Researcher: The target is [ribosomal protein bS18]-alanine N-acetyltransferase from Idiomarinaceae, possibly one domain of it: MITLREALVTDASALHQLEQQSFSYDQIGMRSFRRLLKSPSAYCLLALNGEQLAGYAIVLHRQNSQYWRLYSMAISENCRGQGIGQQLLRHILRKAQEERKSGVRLEVKCDNQAAVRLYHRHGFEVTELLPNYYEDGSDGYKMQLSFDTAAVC

The starting nanobody, numbered sequentially along its chain, is: QVQLQESGGGLVQAGGSLRLSCAASGRFEAILLSGWYRQAPGKERELVATITSRGRTKYADSVRGRFTIARDNAKNTVYLQMNSLNPEDTAVYYCNALVLLDDGITFEKYWGQGTQVTVSS

This is the structural model for those sequences.
Amino acid sequence: MITLREALVTDASALHQLEQQSFSYDQIGMRSFRRLLKSPSAYCLLALNGEQLAGYAIVLHRQNSQYWRLYSMAISENCRGQGIGQQLLRHILRKAQEERKSGVRLEVKCDNQAAVRLYHRHGFEVTELLPNYYEDGSDGYKMQLSFDTAAVC
Amino acid sequence: QVQLQESGGGLVQAGGSLRLSCAASGRFEAILLSGWYRQAPGKERELVATITSRGRTKYADSVRGRFTIARDNAKNTVYLQMNSLNPEDTAVYYCNALVLLDDGITFEKYWGQGTQVTVSS
């Protein structure tokens, strides 16, 4: 059974290890994880399968911004295909609505089809094409979900 | 699989108007993002305007207030209404679209071949 909780600073090592397994470029370093976990402008959500870390998501929220930014999301390879990314995303969207935010923004590699499909299925729309955005030269999409603007027909 | 066809370019006097059209054809489920870009001789291609599937628009500062982007979902066509044209608007205008293919999962980018707009003084 998958459970969700907010990360503590003591989770930094486990998060860093999963980050290293999940990304080849643009990795969050150990010092940065500790800084994010202590920051009032960051929200880190863990997904646990029993006691084992199954995934995480990191949201950045500045005081003056009406939009949360989904900064990073990773799912353990052993736990993929169990809807963990969806559970993390739904929780983040619910919390952003409870905090009365206007929506959530993110960037995603174009070739990360699973993530792009997940976001699009949950109502995110592509708002910008990001050529050569990532360190490896990969293109990205900027995507956004706005809560205050129900779909305009 | 998908083709974008621009039309509506041509020669116009300064202060005049043109309306560009970009019709999408082929096998696809939806147009997710449409845009107009332009490239003047010796310059890099630049964004002019975009419109999302939900109708959210964005414009380059140089055209704000003069150009309007709109889409007709029933005809799979995006329009660029260009008013108060000046010679600096002279360029080849390209339509661009991000498309959801009819497999319901693949996103692909397409470009039109371009249409010339020439504004004489």

Modeller: All structures and binding effects here come from prediction rather than measurement.

Researcher: The first step combines T52S in CDR2 with L98V in CDR3. What happens?

Modeller: Predicted affinity increases. Ser52 keeps threonine's hydrogen bond to the target's Glu125, while Val98 still touches the target's Tyr141 but leaves Val126. The binder's Tyr37 and Thr50 gain hydrogen bonds to the target backbone at Leu129 and Thr127. Smaller side chains may let the surfaces settle closer, though neither edit is isolated. This becomes the template, the best design so far, on which later edits are made.

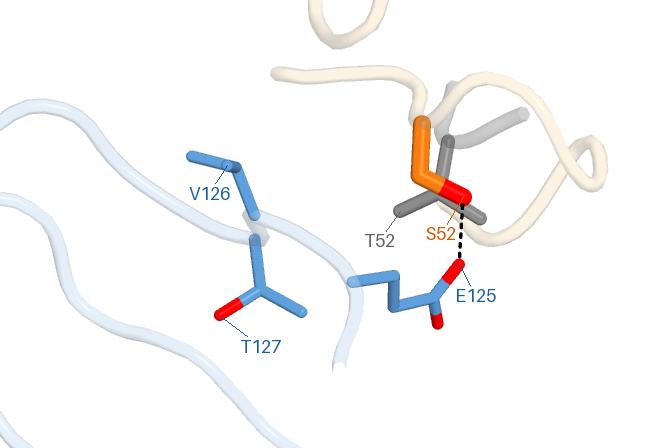
T52S beside target Glu125, Val126 and Thr127, with the old side chain gray, the new one orange and target residues blue. Dashes in these pictures mark polar contacts in a single prediction; the discussion ignores those that don't recur across predictions.

Researcher: What about L33K in CDR1?

Modeller: It is expected to reduce affinity sharply. Leu33 lies against the target strand at Val126, Thr127 and Glu128, and with lysine no reliable binding arrangement emerges. Burying a charge there is probably costly, even near a glutamate.

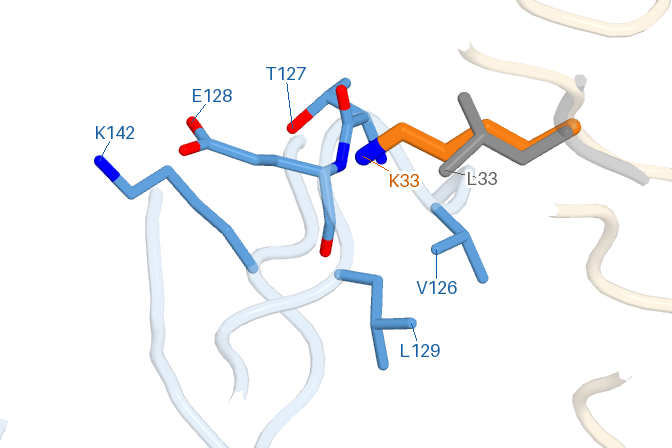
L33K laid onto the template's pose, near target Val126, Thr127 and Glu128.

Researcher: And R54G and K58S in CDR2, with K109N in CDR3?

Modeller: Predicted affinity hardly changes, so the template stays. The binder loses Arg54's contact with the target's Glu125 and the salt bridges from Lys58 to Glu128 and Lys109 to Asp139. However, Asn109 hydrogen-bonds to the target's Tyr141, and Lys58's possible repulsion with the target's Lys142 disappears. These effects may cancel.

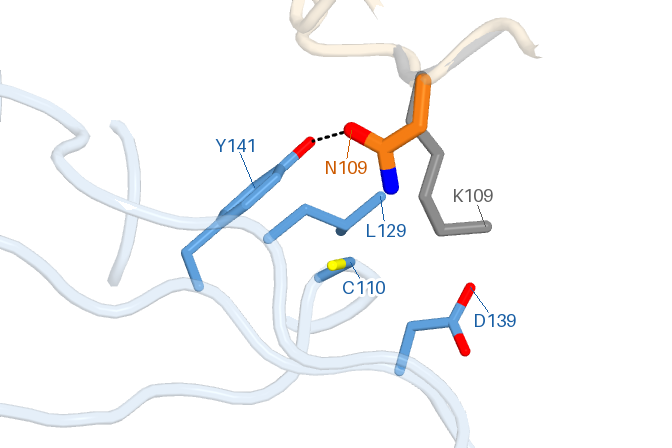
K109N among target Cys110, Leu129, Asp139 and Tyr141.

Researcher: How do R54V, V98S and F107L fare together?

Modeller: Predicted affinity decreases steeply, and the binder's placement becomes uncertain. In the template, Val98 touches the target's Tyr141, and CDR3's Phe107 rests against Val116 and His120 on a target helix. Losing nonpolar surface from both is a plausible cause, but the three edits cannot be separated.

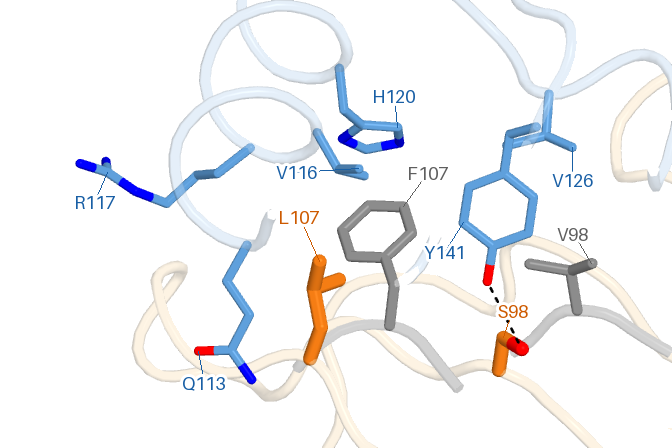
F107L and V98S near target Val116, His120, Val126 and Tyr141.

Researcher: What does S52D do?

Modeller: Affinity is expected to stay about level. Aspartate gives up serine's hydrogen bond to the target's Glu125 and only grazes Val126 and Thr127, while the binder's Phe107 gains contact with Tyr141. That hydrogen bond seems dispensable. The template keeps serine.

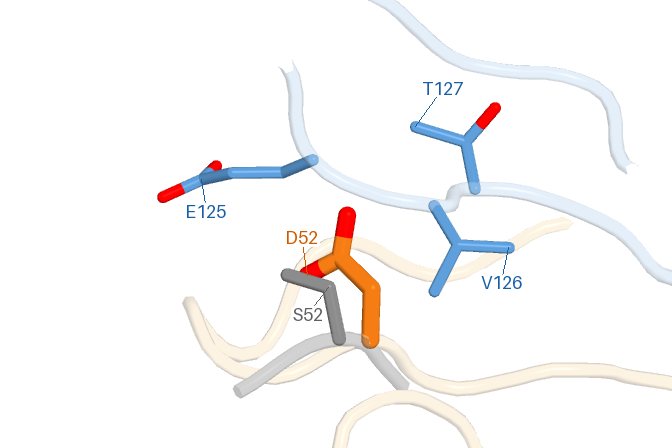
S52D beside target Glu125, Val126 and Thr127.

Researcher: And K109D?

Modeller: This is expected to reduce affinity. Lys109 forms a salt bridge with Asp139 in a target loop. Aspartate still touches the target's Leu129 but sets a negative charge beside Asp139, probably turning attraction into repulsion.

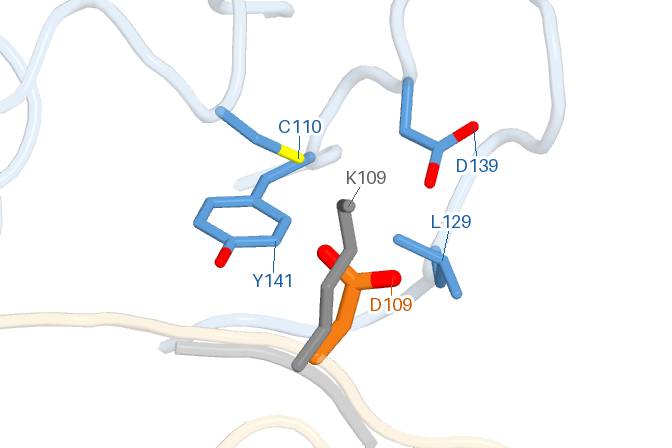
K109D near target Leu129 and Asp139.

Researcher: Suppose L33K comes with K58Y?

Modeller: Predicted affinity decreases greatly, with no dependable model of the complex. Tyrosine cannot make Lys58's salt bridge to the target's Glu128, but L33K alone is similarly damaging, so this says little about Tyr58.

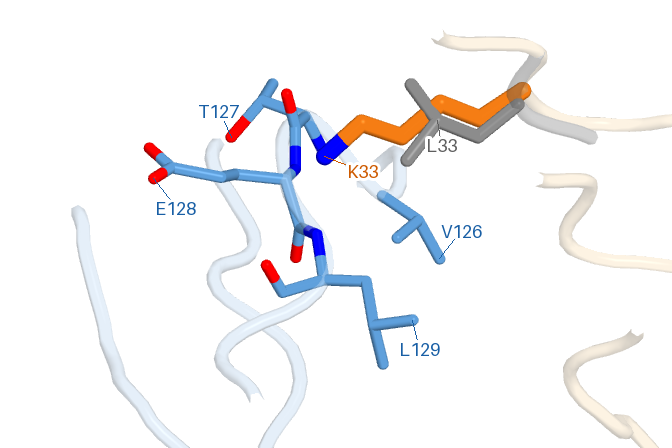
L33K laid onto the template's pose, beside target Val126 through Leu129.

Researcher: What about V98I?

Modeller: Predicted affinity decreases. Isoleucine keeps valine's contact with the target's Tyr141 and also reaches Leu129, so the contacts don't explain the drop. Space may be tight, which would fit the earlier gain when valine replaces leucine alongside T52S.

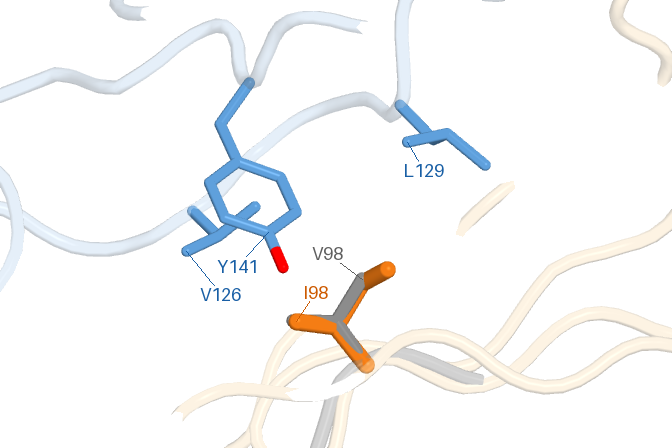
V98I near target Val126, Leu129 and Tyr141.

Researcher: How does K109Q compare?

Modeller: Predicted affinity is essentially unchanged, and the template stands. Glutamine replaces the salt bridge to the target's Asp139 with a hydrogen bond and still touches Leu129, although the binder's Tyr37 and Thr50 lose their bonds to the target backbone. A neutral polar group apparently serves about as well as lysine.

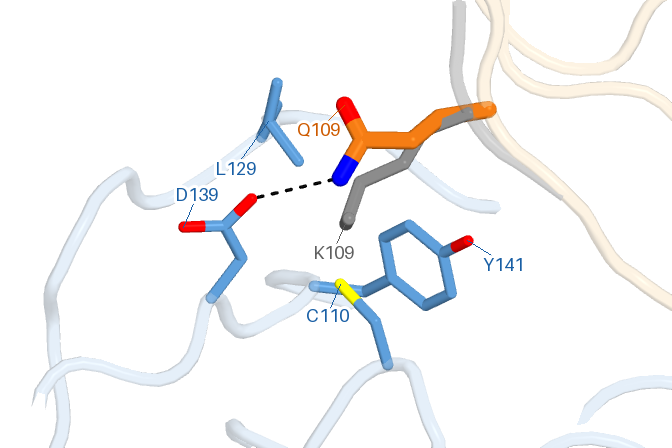
K109Q near target Leu129 and Asp139.

Researcher: The next step has L32W in CDR1, with T106E and F107Q in CDR3.

Modeller: That combination is expected to reduce affinity substantially. The binder shifts, and Trp32 rests on the target's Val116 and His120, which Leu32 at most brushes. Gln107 leaves His120 and hydrogen-bonds to the target's Gln113, Tyr141 and Cys110 backbone, while position 106 remains peripheral. The new polar bonds may be poor compensation for phenylalanine's ring, though the tryptophan's bulk could also be responsible.

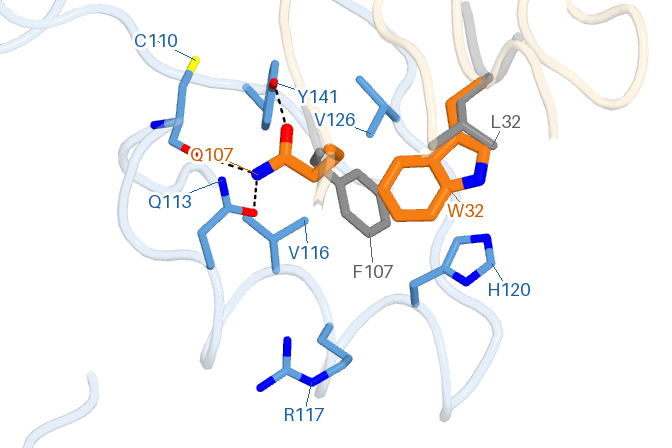
F107Q and L32W near target Gln113, Val116, His120 and Tyr141.

Researcher: What about L33I with S52I?

Modeller: A large decrease in affinity is predicted. Ile33 touches the same target residues as leucine, while Ile52 trades the Glu125 hydrogen bond for contact with Thr127. The binder also loses Arg56's salt bridge to Glu125 and Thr50's backbone bond. Other steps tolerate losing individual polar bonds, so the branched side chains may fit poorly against the target strand.

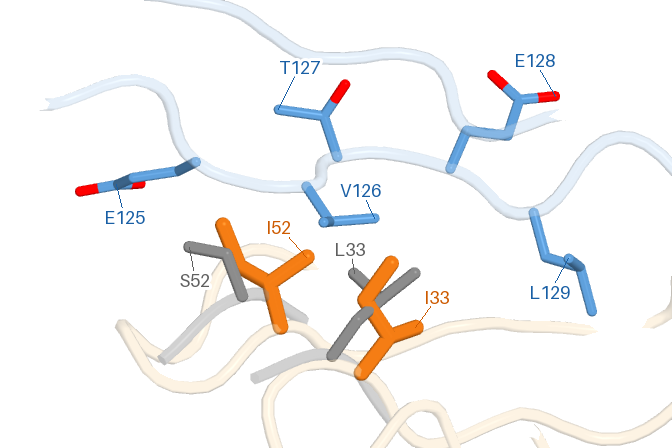
L33I and S52I along target Glu125 through Leu129.

Researcher: And R56V in CDR2?

Modeller: It leaves predicted affinity about the same. Arginine's salt bridge with the target's Glu125 gives way to a glancing contact, suggesting that the charge pair contributes little overall. The edit is not kept.

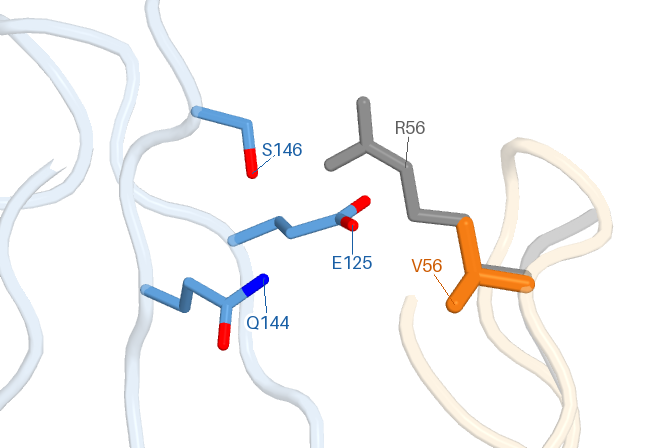
R56V near target Glu125, Gln144 and Ser146.

Researcher: What does L101G in CDR3 do?

Modeller: It is expected to enhance affinity, and it joins the template. Neither leucine nor glycine makes lasting contact with the target. The binder's Phe107 gains contact with the target's Tyr141, but that also happens in steps without improvement, so the contacts don't explain this. Glycine may let the loop adopt a more suitable shape.

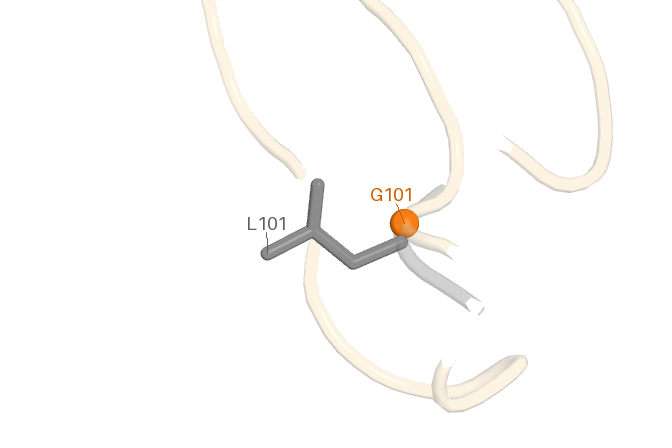
L101G, with no target residue close enough to be drawn.

Researcher: And V98P?

Modeller: Predicted affinity decreases drastically. Valine touches the target's Tyr141, whereas the proline variant has no trustworthy placement. Proline restricts the backbone and lacks an amide hydrogen, so it may distort the base of CDR3.

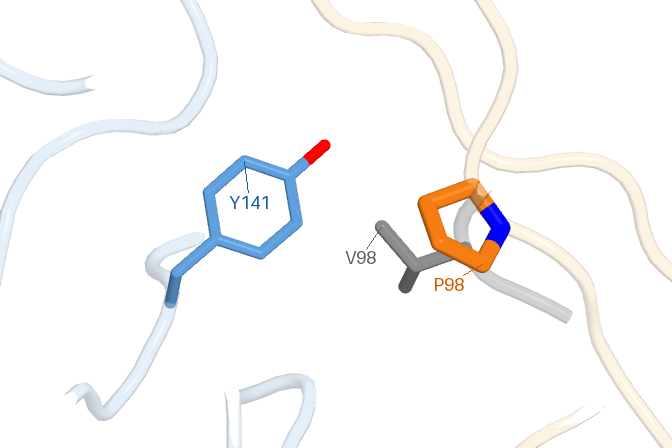
V98P laid onto the template's pose, near target Tyr141.

Researcher: How about N96W with T106M, both in CDR3?

Modeller: The pair is expected to reduce affinity considerably. Trp96 touches the target's Leu129, as asparagine does, and Met106 makes fuller contact with Gln113. Yet the binder's Tyr37, Leu47 and Thr50 lose their hold on the target's Thr127 to Leu129. Tryptophan may wedge the surfaces apart, but it is not isolated, and K109Q loses those same contacts without a predicted penalty.

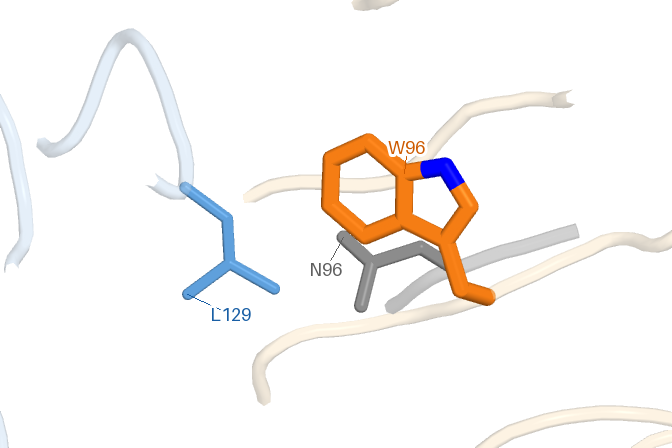
N96W beside target Leu129.

Researcher: What follows from R56N, N96S and I105M?

Modeller: Predicted affinity increases, making this the template. Asn56 hydrogen-bonds to the target's Glu125, which Arg56 only skims in the preceding template. Ser96 eases away from the target's Leu129, and Met105 in CDR3 lies against the target's Arg117, as isoleucine does. The new bond or reduced crowding could help, but the credit belongs to the set.

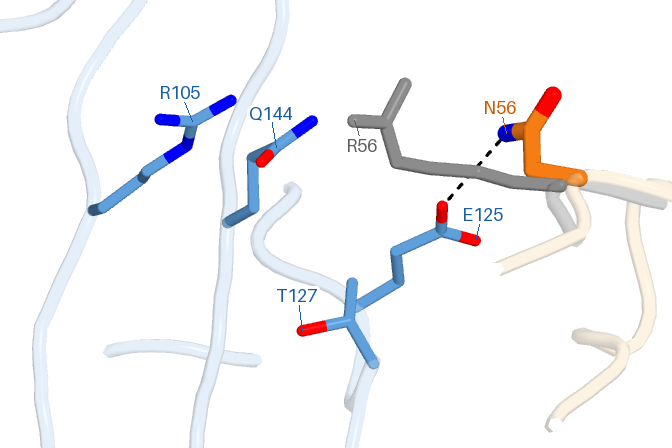
R56N near target Glu125, Thr127 and Gln144.

Researcher: Then M105Y?

Modeller: No real change in affinity is predicted, so methionine stays. Tyrosine rests against the target's Arg117 too, and its ring seems to offer no advantage there.

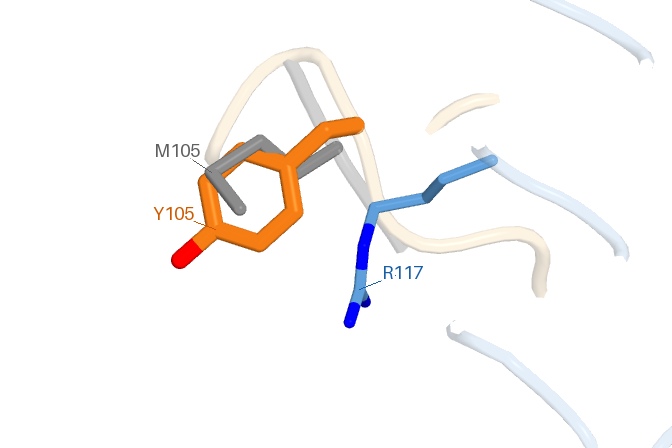
M105Y beside target Arg117.

Researcher: And R54K with M105L?

Modeller: Predicted affinity holds roughly steady, and neither edit is kept. Lys54 loses arginine's salt bridge to the target's Glu125, and the binder's Ser52 loses its hydrogen bond there. Leu105 preserves the contact with the target's Arg117. Both positions appear fairly tolerant.

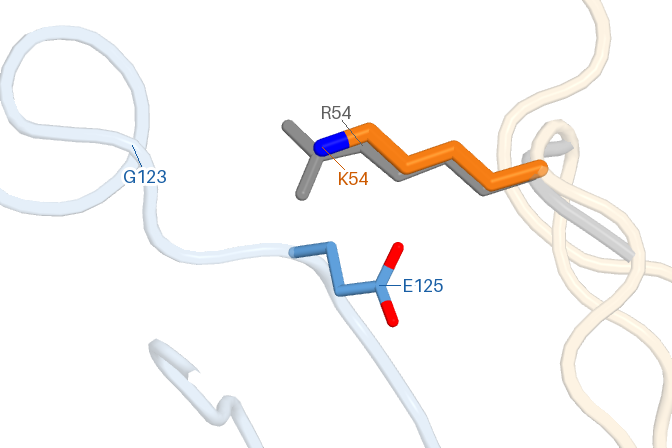
R54K near target Gly123 and Glu125.

Researcher: Which design is best overall?

Modeller: The one carrying T52S, R56N, N96S, L98V, L101G and I105M. Its interface is confidently modelled, and its predicted affinity is far higher than the starting nanobody's: QVQLQESGGGLVQAGGSLRLSCAASGRFEAILLSGWYRQAPGKERELVATISSRGNTKYADSVRGRFTIARDNAKNTVYLQMNSLNPEDTAVYYCSAVVLGDDGMTFEKYWGQGTQVTVSS

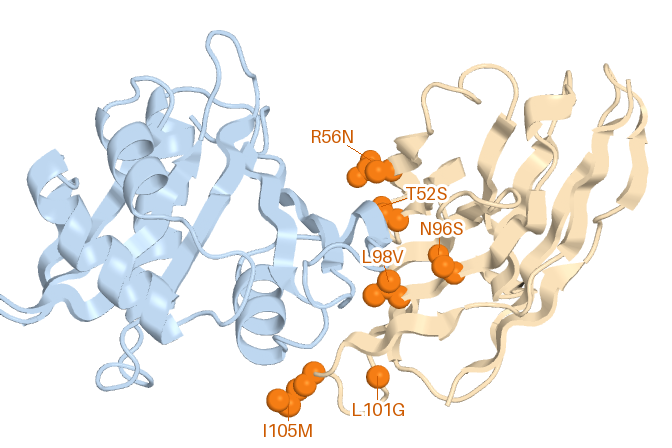
The final complex, with the target pale blue, the binder pale orange and side chains that differ from the start as orange spheres.

Researcher: What does this target want from a binder?

Modeller: The predictions favor close, largely nonpolar contact along the target's Val126 to Leu129 and the nearby Val116, His120 and Tyr141. On the binder, that means leucine at 33, a compact valine at 98 and probably phenylalanine at 107, although that position only changes alongside others. Glycine is favored at 101, away from the interface.

Small polar residues at binder positions 52, 56 and 96 appear in the improving combinations. Position 109 takes lysine or a neutral amide near the target's Asp139, and 105 accepts several large, uncharged side chains against Arg117. Individual salt bridges seem replaceable.

The predictions disfavor lysine at 33, aspartate at 109, and isoleucine or proline at 98. Less certainly, because the evidence comes from combined edits, they also argue against bulk at 32, 52 or 96.